# Substitutions in a minibinder against a clostridial MarR regulator

The target was a MarR family winged helix-turn-helix transcriptional regulator from Clostridia.

Target sequence: MWEPDEQLLWVLKKLNMDAELLMNRVYEDMGLTAAQGAVLLFILEYPDGTLCSTNIHRILGVARPTVSGLLKRLREKGYIEFRPGPKDDRQKIILVTPRARLLKEALDLRMLEMEHRVLNGITPRDEQTLRSCFRQMDRNLRACRNIYG

Starting minibinder: SESEERAERLIDIIERRLERLRRRVARELRRYDRDERAELLEALDEVEDSYIEFLRRIFRDNGFDEELFRRAARIVRERFRAIRRLAA

This is the structural model for those sequences.
Amino acid sequence: MWEPDEQLLWVLKKLNMDAELLMNRVYEDMGLTAAQGAVLLFILEYPDGTLCSTNIHRILGVARPTVSGLLKRLREKGYIEFRPGPKDDRQKIILVTPRARLLKEALDLRMLEMEHRVLNGITPRDEQTLRSCFRQMDRNLRACRNIYG
Amino acid sequence: SESEERAERLIDIIERRLERLRRRVARELRRYDRDERAELLEALDEVEDSYIEFLRRIFRDNGFDEELFRRAARIVRERFRAIRRLAA
Repeated sequence: MWEPDEQLLWVLKKLNMDAELLMNRVYEDMGLTAAQGAVLLFILEYPDGTLCSTNIHRILGVARPTVSGLLKRLREKGYIEFRPGPKDDRQKIILVTPRARLLKEALDLRMLEMEHRVLNGITPRDEQTLRSCFRQMDRNLRACRNIYG
Repeated sequence: SESEERAERLIDIIERRLERLRRRVARELRRYDRDERAELLEALDEVEDSYIEFLRRIFRDNGFDEELFRRAARIVRERFRAIRRLAA
């Protein structure tokens, strides 16, 4: 899969790609396409009532027809509902359902199980060190982004 | 033993997750109508089953003894019973 002398940033990229493939399989088991799962998880990060049909495409950086189709599918599956906006009935406020909230819990359990398998052979002490290193790398990457961009 | 310590750590993680779930359910019940509450209760059954199956797989894969599994499963069931009582 990777070479022992491969640079850490390339290793990180490859690990992320493999993790995303695992995530996509979990989405499929739950009856969602990868795009539907990604949009639903994104919506779940926001407080209820803060996203609407007209602003979510800008936040996601995705075309309006694509997002509209994904939202329609999520509503059909019972994960979200629409309510009319306070000043414009055509502006649909996005609300998550209890089913969506509990889907997130089931997803987190599947991720915890996969994490257990991925970390097999790594001691709790090494895991703690790894987490500390990731936090420092996160800070460094944010600093680099501020310099270059 | 080391095996028992690993099992206890897992149980502790699960208890922390279930306490967070309880708090979220308590907040959301204030906003739910009767149909949404019924949907929540059905979904809680599915999540509880997921926790029990997760425990069964992890305990089997690590060779933890059956008594530890039964204790962990009892903790999960008791936590979910408490969560369901919030909707009563």

Nothing was measured experimentally; all structures and binding effects here are computational predictions.

Round 1. S50M/R57Y was expected to reduce affinity sharply. In the binder's second helix, S50 had grazed target L109, while R57 had packed against target E113 and formed a salt bridge with it. The variant could not be placed reliably on the target. Tyrosine cannot supply that charge pairing, a possible cause, though the larger methionine may also have interfered.

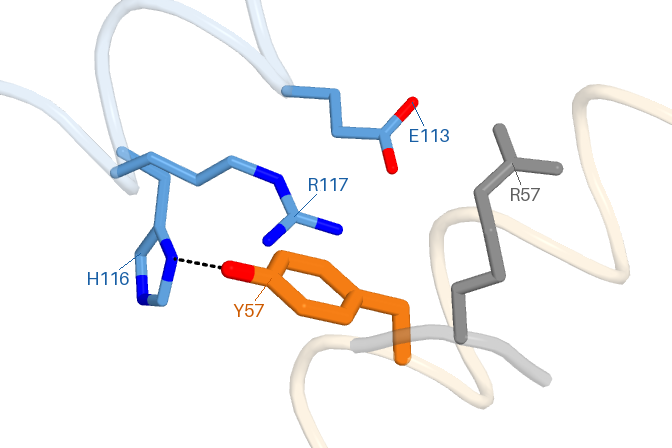
R57Y near target E113, H116 and R117, with the old side chain in gray, the new one in orange and target residues in blue. These views use one predicted model apiece and draw its polar contacts as dashes; the discussion ignores those that don't recur across predictions.

Round 2. With E28D/Y51F, predicted affinity decreased greatly. Binder E28, in the first helix, had formed a salt bridge with target R101, and Y51, in the second, had hydrogen-bonded to target E105 and packed against L109. No dependable binding mode emerged. Both changes were chemically modest, but a shorter acid or a missing hydroxyl can break a precisely placed polar contact.

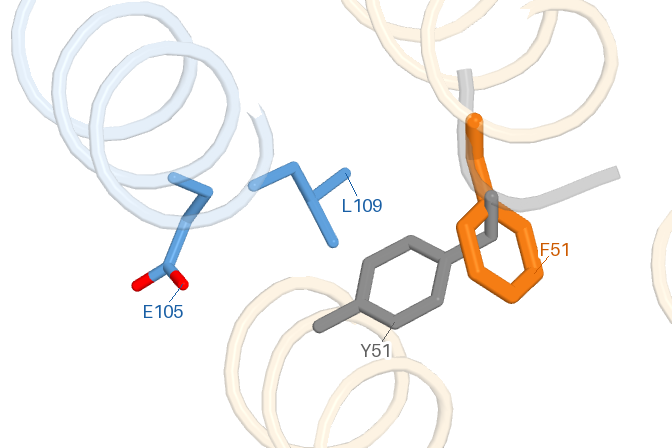
Y51F beside target E105 and L109.

Round 3. R9W/I58G came out far behind in the prediction. Binder R9, in the first helix, had rested on target P124, and I58, in the second, on target E113 and H116. The new complex was too uncertain to interpret. Glycine removes side-chain packing and tends to destabilize helices, although the bulky tryptophan could share the blame.

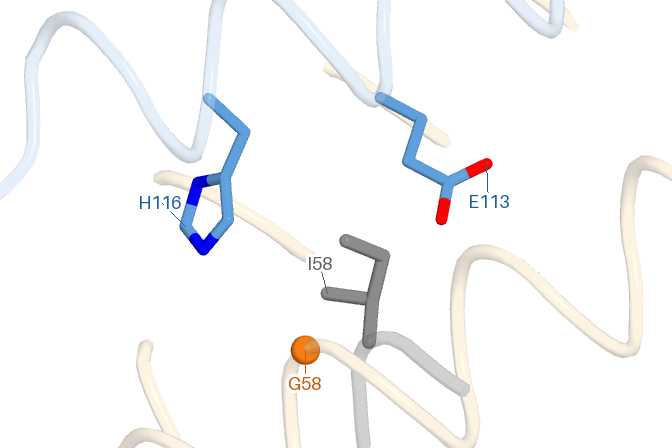
I58G near target E113 and H116.

Round 4. R31A/L44R was computed to be unfavorable. Binder R31 had paired with target D48 while lying near the like-charged R101, and L44 had packed on target L102. The model found no convincing placement. Losing the salt bridge or pushing a charge against the leucine could each account for this.

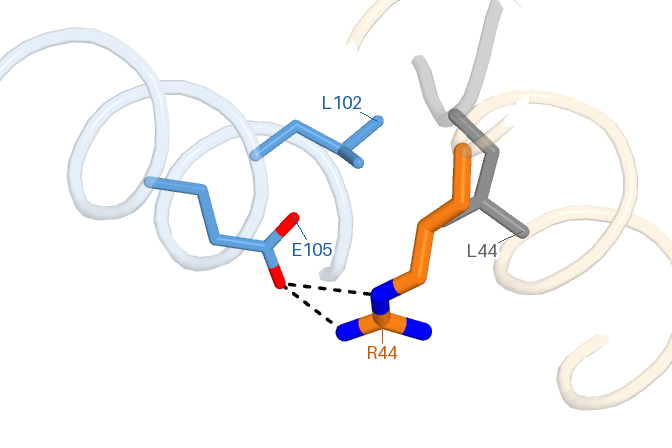
L44R near target L102 and E105.

Round 5. Y32E/I58K left predicted affinity essentially unchanged. In the binder's loop, E32 gave up the tyrosine's packing on target P98, but binder E28 gained contact with that proline, and A43 with target R99. K58 hydrogen-bonded to target H116 as binder N62 lost its own bond there. The gains and losses appeared to cancel, and the starting design remained the parent sequence.

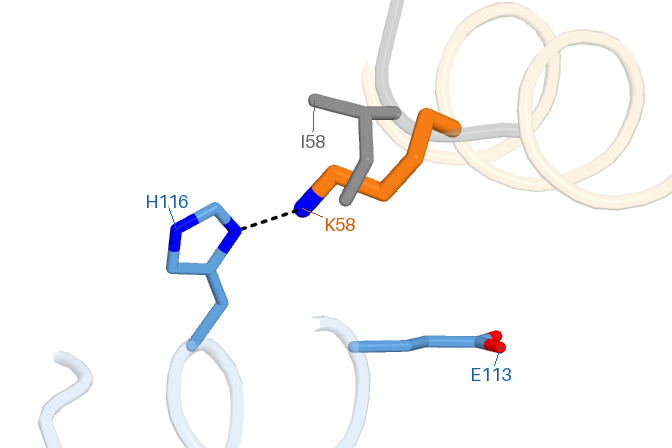
I58K beside target E113 and H116.

Round 6. R6Q/I58R came out level in the prediction and was not kept. Binder R6 had only brushed target H116, and Q6 made no lasting contact. R58 packed on H116 but no longer on E113, and binder N62 again lost its hydrogen bond. Position 58 seemed to tolerate long basic side chains without an evident benefit.

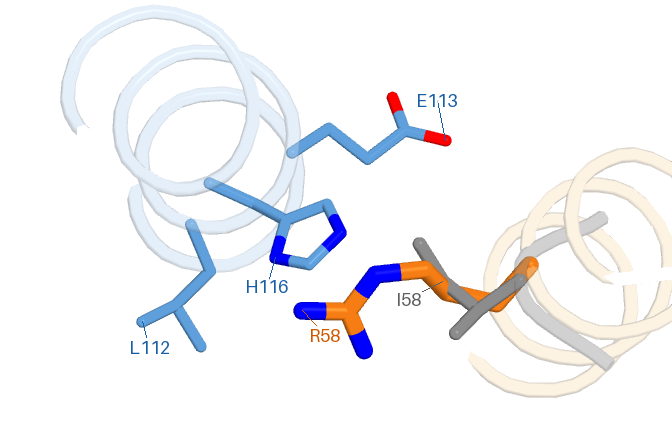
I58R with target L112, E113 and H116.

Round 7. D61F/N62R was expected to enhance affinity. At the end of the binder's second helix, F61 traded a salt bridge with target R117 for packing against R117 and N120, while R62 maintained a hydrogen bond to target H116. An aromatic ring can lie along an arginine side chain, and that surface may have been worth more than an exposed ion pair. Both substitutions entered the parent sequence, their separate contributions unknown.

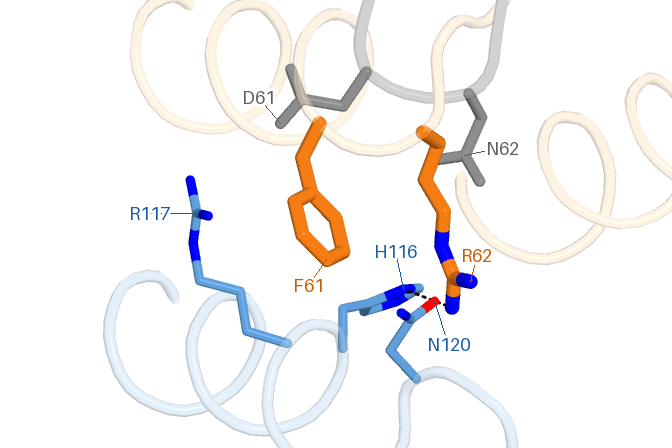
D61F and N62R beside target H116, R117 and N120.

Round 8. Predicted affinity decreased steeply with R9Y/R57Y. Binder R9 had been only marginally in touch with target P124, whereas R57 had held its salt bridge to E113 despite the nearby positive charge of target R110. The variant's position was unresolved. R57Y had now accompanied large losses with different partners, which cast suspicion on it.

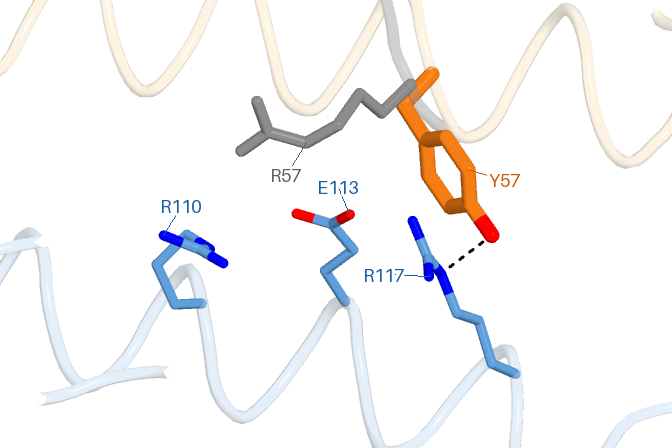
R57Y among target R110, E113 and R117.

Round 9. E46A/V47Y was computed to be strongly unfavorable. In the binder's second helix, E46 had paired with target R99, and V47 had fitted against target L102 and E105. No credible complex was obtained. Alanine removed the charge, and tyrosine may have been too large for the space valine occupied.

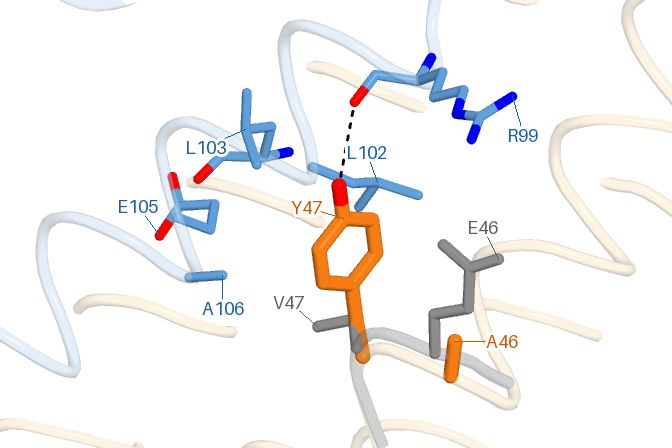
V47Y and E46A near target R99, L102, L103, E105 and A106.

Round 10. For L10F/R57Q, the prediction was a large decrease in affinity. Binder L10, in the first helix, had lightly contacted target L112 and H116, and the variant could not be positioned with confidence. Glutamine cannot reproduce the salt bridge from R57 to target E113, though crowding by phenylalanine was another possible cause.

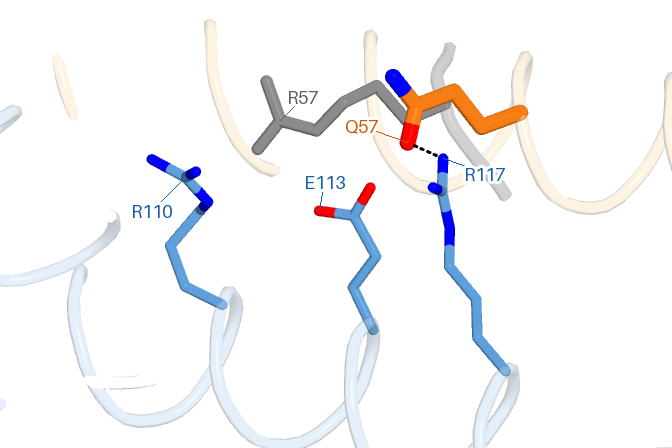
R57Q near target R110, E113 and R117.

Round 11. R57N/F61Q came out behind in the prediction. Binder N57 still packed on target E113, with a hydrogen bond replacing the salt bridge. Q61 merely skimmed target H116 and R117 where phenylalanine had packed on R117 and N120, and binder R62 lost its bond to H116. Weaker charge pairing and reduced packing both plausibly contributed.

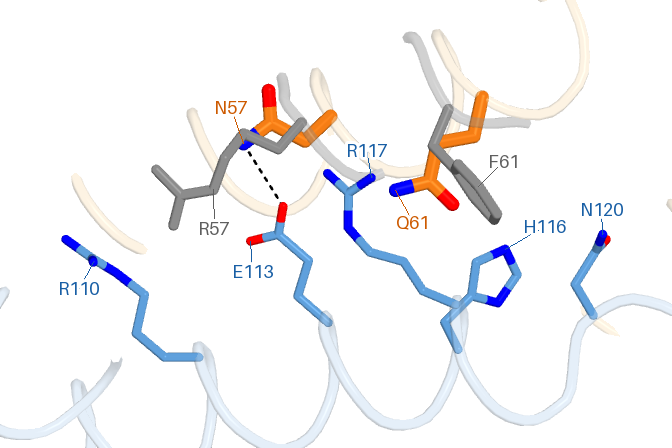
R57N and F61Q with target R110, E113, H116, R117 and N120.

Round 12. L10A/E46I was expected to reduce affinity. Neither new residue held a persistent target contact. The salt bridge from binder E46 to target R99 disappeared, as did the one from binder E28 to target R101. These losses offered a likely explanation, although trimming L10 could also have loosened the binder's own packing.

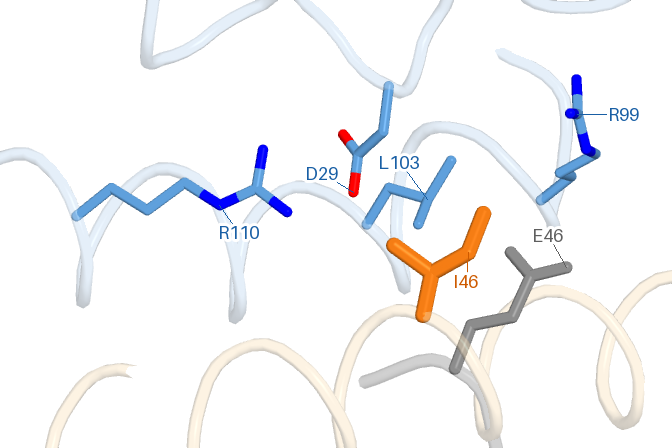
E46I with target D29, R99, L103 and R110.

Round 13. R6V/Y51K fell far behind in the prediction. Binder R6 had no stable target contact in the parent sequence, so the loss of Y51 against target E105 and L109 was the likelier cause. The binding mode became uncertain. Lysine could in principle pair with E105, but it lacks the ring that had covered L109.

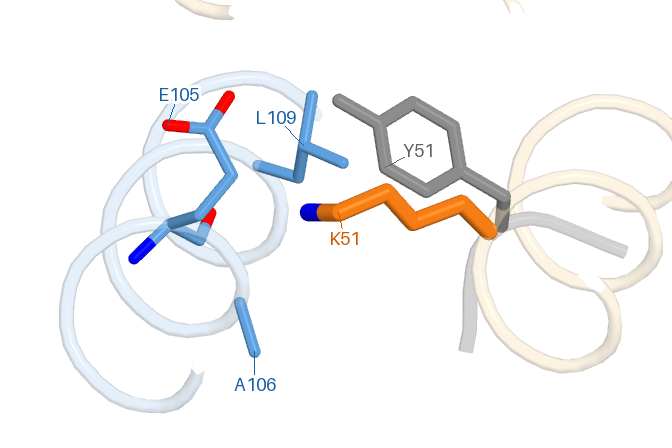
Y51K near target E105, A106 and L109.

Round 14. Predicted affinity increased with Y32L/D65P, both in binder loops. L32 packed on target P98 as tyrosine had, and position 65 stayed clear of the target. Binder E28 gained packing on P98 but lost its salt bridge to R101. The contacts did not readily explain the gain; proline may have stiffened its loop. The pair was carried forward.

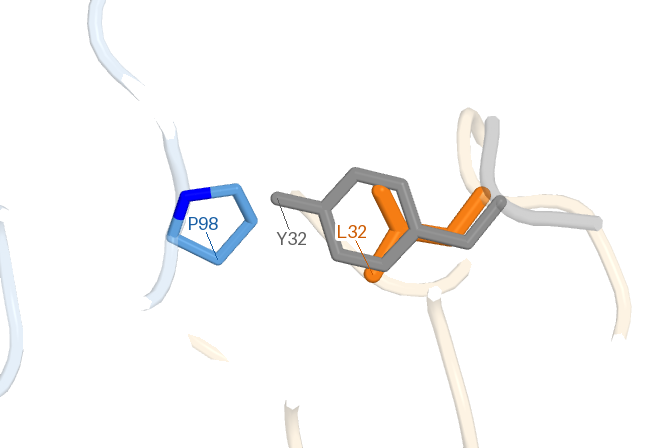
Y32L beside target P98.

Round 15. L21F/I58M was computed to be favorable. In the binder's first helix, L21 had scarcely reached target L102, whereas F21 packed on both L102 and E105. M58 kept isoleucine's contacts with target E113 and H116. Binder V25 also met L102, binder E28 and E46 regained salt bridges to target R101 and R99, and binder E36 no longer lay close to the like-charged target E81. Fuller packing around L102 was a plausible reason, and this variant became the parent sequence.

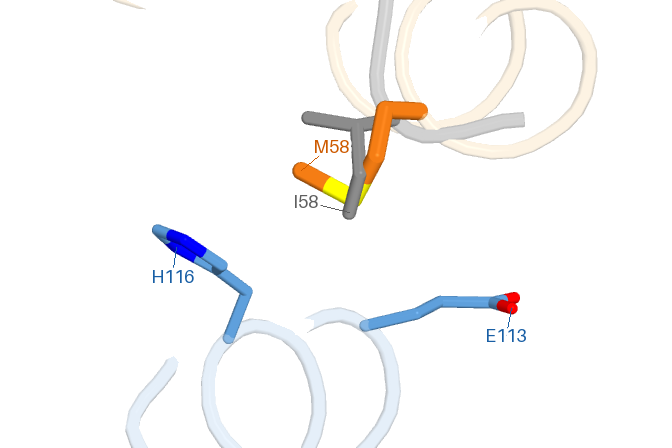
I58M beside target E113 and H116.

Round 16. I13E/F54Y made little difference to predicted affinity. Binder Y54 preserved the ring's packing on target L109, L112 and E113 and added a hydrogen bond to H116. Binder E13 made only glancing contact with L112 and H116, and R17 gained packing on L109. The cost of shielding new polar groups from water may have offset these additions. The parent sequence was retained.

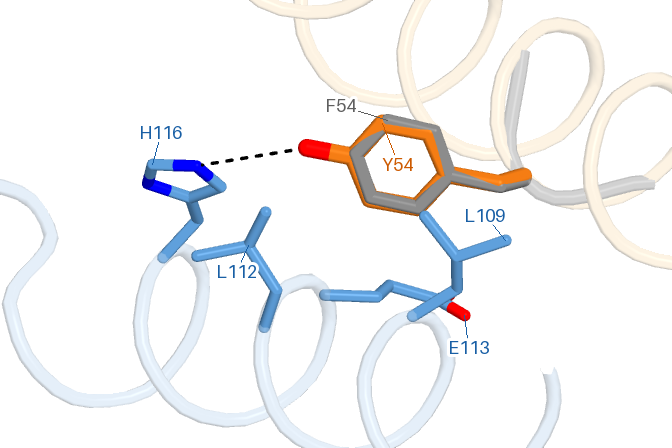
F54Y with target L109, L112, E113 and H116.

Round 17. F21L/E28N was expected to reduce affinity substantially. Binder L21 again only grazed target L102, and N28 lost the salt bridge to R101 and most of its contact with P98. Binder V25, L32 and E46 also lost packing on target L102, P98 and L103, respectively, although R17 gained contact with D108. This broad loosening fitted a role for F21, but the simultaneous loss of charge prevented assigning it to one substitution.

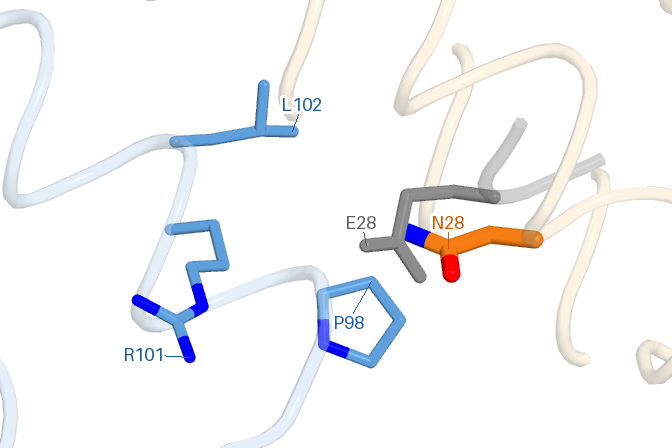
E28N near target P98, R101 and L102.

The best design came from round 15 and carried L21F/Y32L/I58M/D61F/N62R/D65P. It came out far ahead of the start in the prediction, with a confidently modelled interface.

Final minibinder: SESEERAERLIDIIERRLERFRRRVARELRRLDRDERAELLEALDEVEDSYIEFLRRMFRFRGFPEELFRRAARIVRERFRAIRRLAA

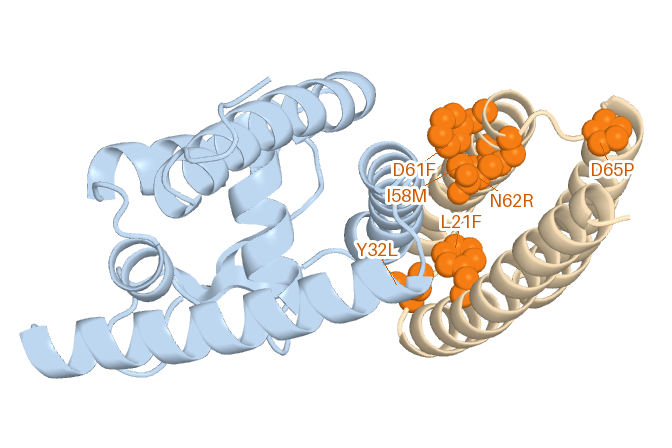
The final complex, with the target in pale blue, the binder in pale orange and side chains that differ from the start as orange spheres.

The predictions favored a binder that covered the target surface from P98 to N120 with nonpolar side chains, flanked by complementary charges. Around target P98, L102 and L103, the packing came from binder F21, V25, L32, L40, A43, L44 and V47. Further along, the favored design had aromatic rings at binder 51 and 54 over target L109, with the Y51 hydroxyl bonded to E105. Methionine at binder 58 met target E113 and H116, phenylalanine at 61 lay against R117 and N120, and R62 hydrogen-bonded to N120 in the final model. The preferred charges were acids at binder 28 and 46, facing target R101 and R99, and arginines at 17 and 57, facing E105 and D108, and E113, respectively.

The predictions argued against replacing R57, Y51 or E46, and against a charge at binder 44, a bulky ring at 47 or glycine at 58. Each was tested alongside another substitution, so the repeated losses at 57, 51 and 46 were the firmer warnings. An added hydrogen bond to target H116 did not by itself signal higher predicted affinity, whereas new aromatic packing at binder 21 and 61 accompanied predicted gains.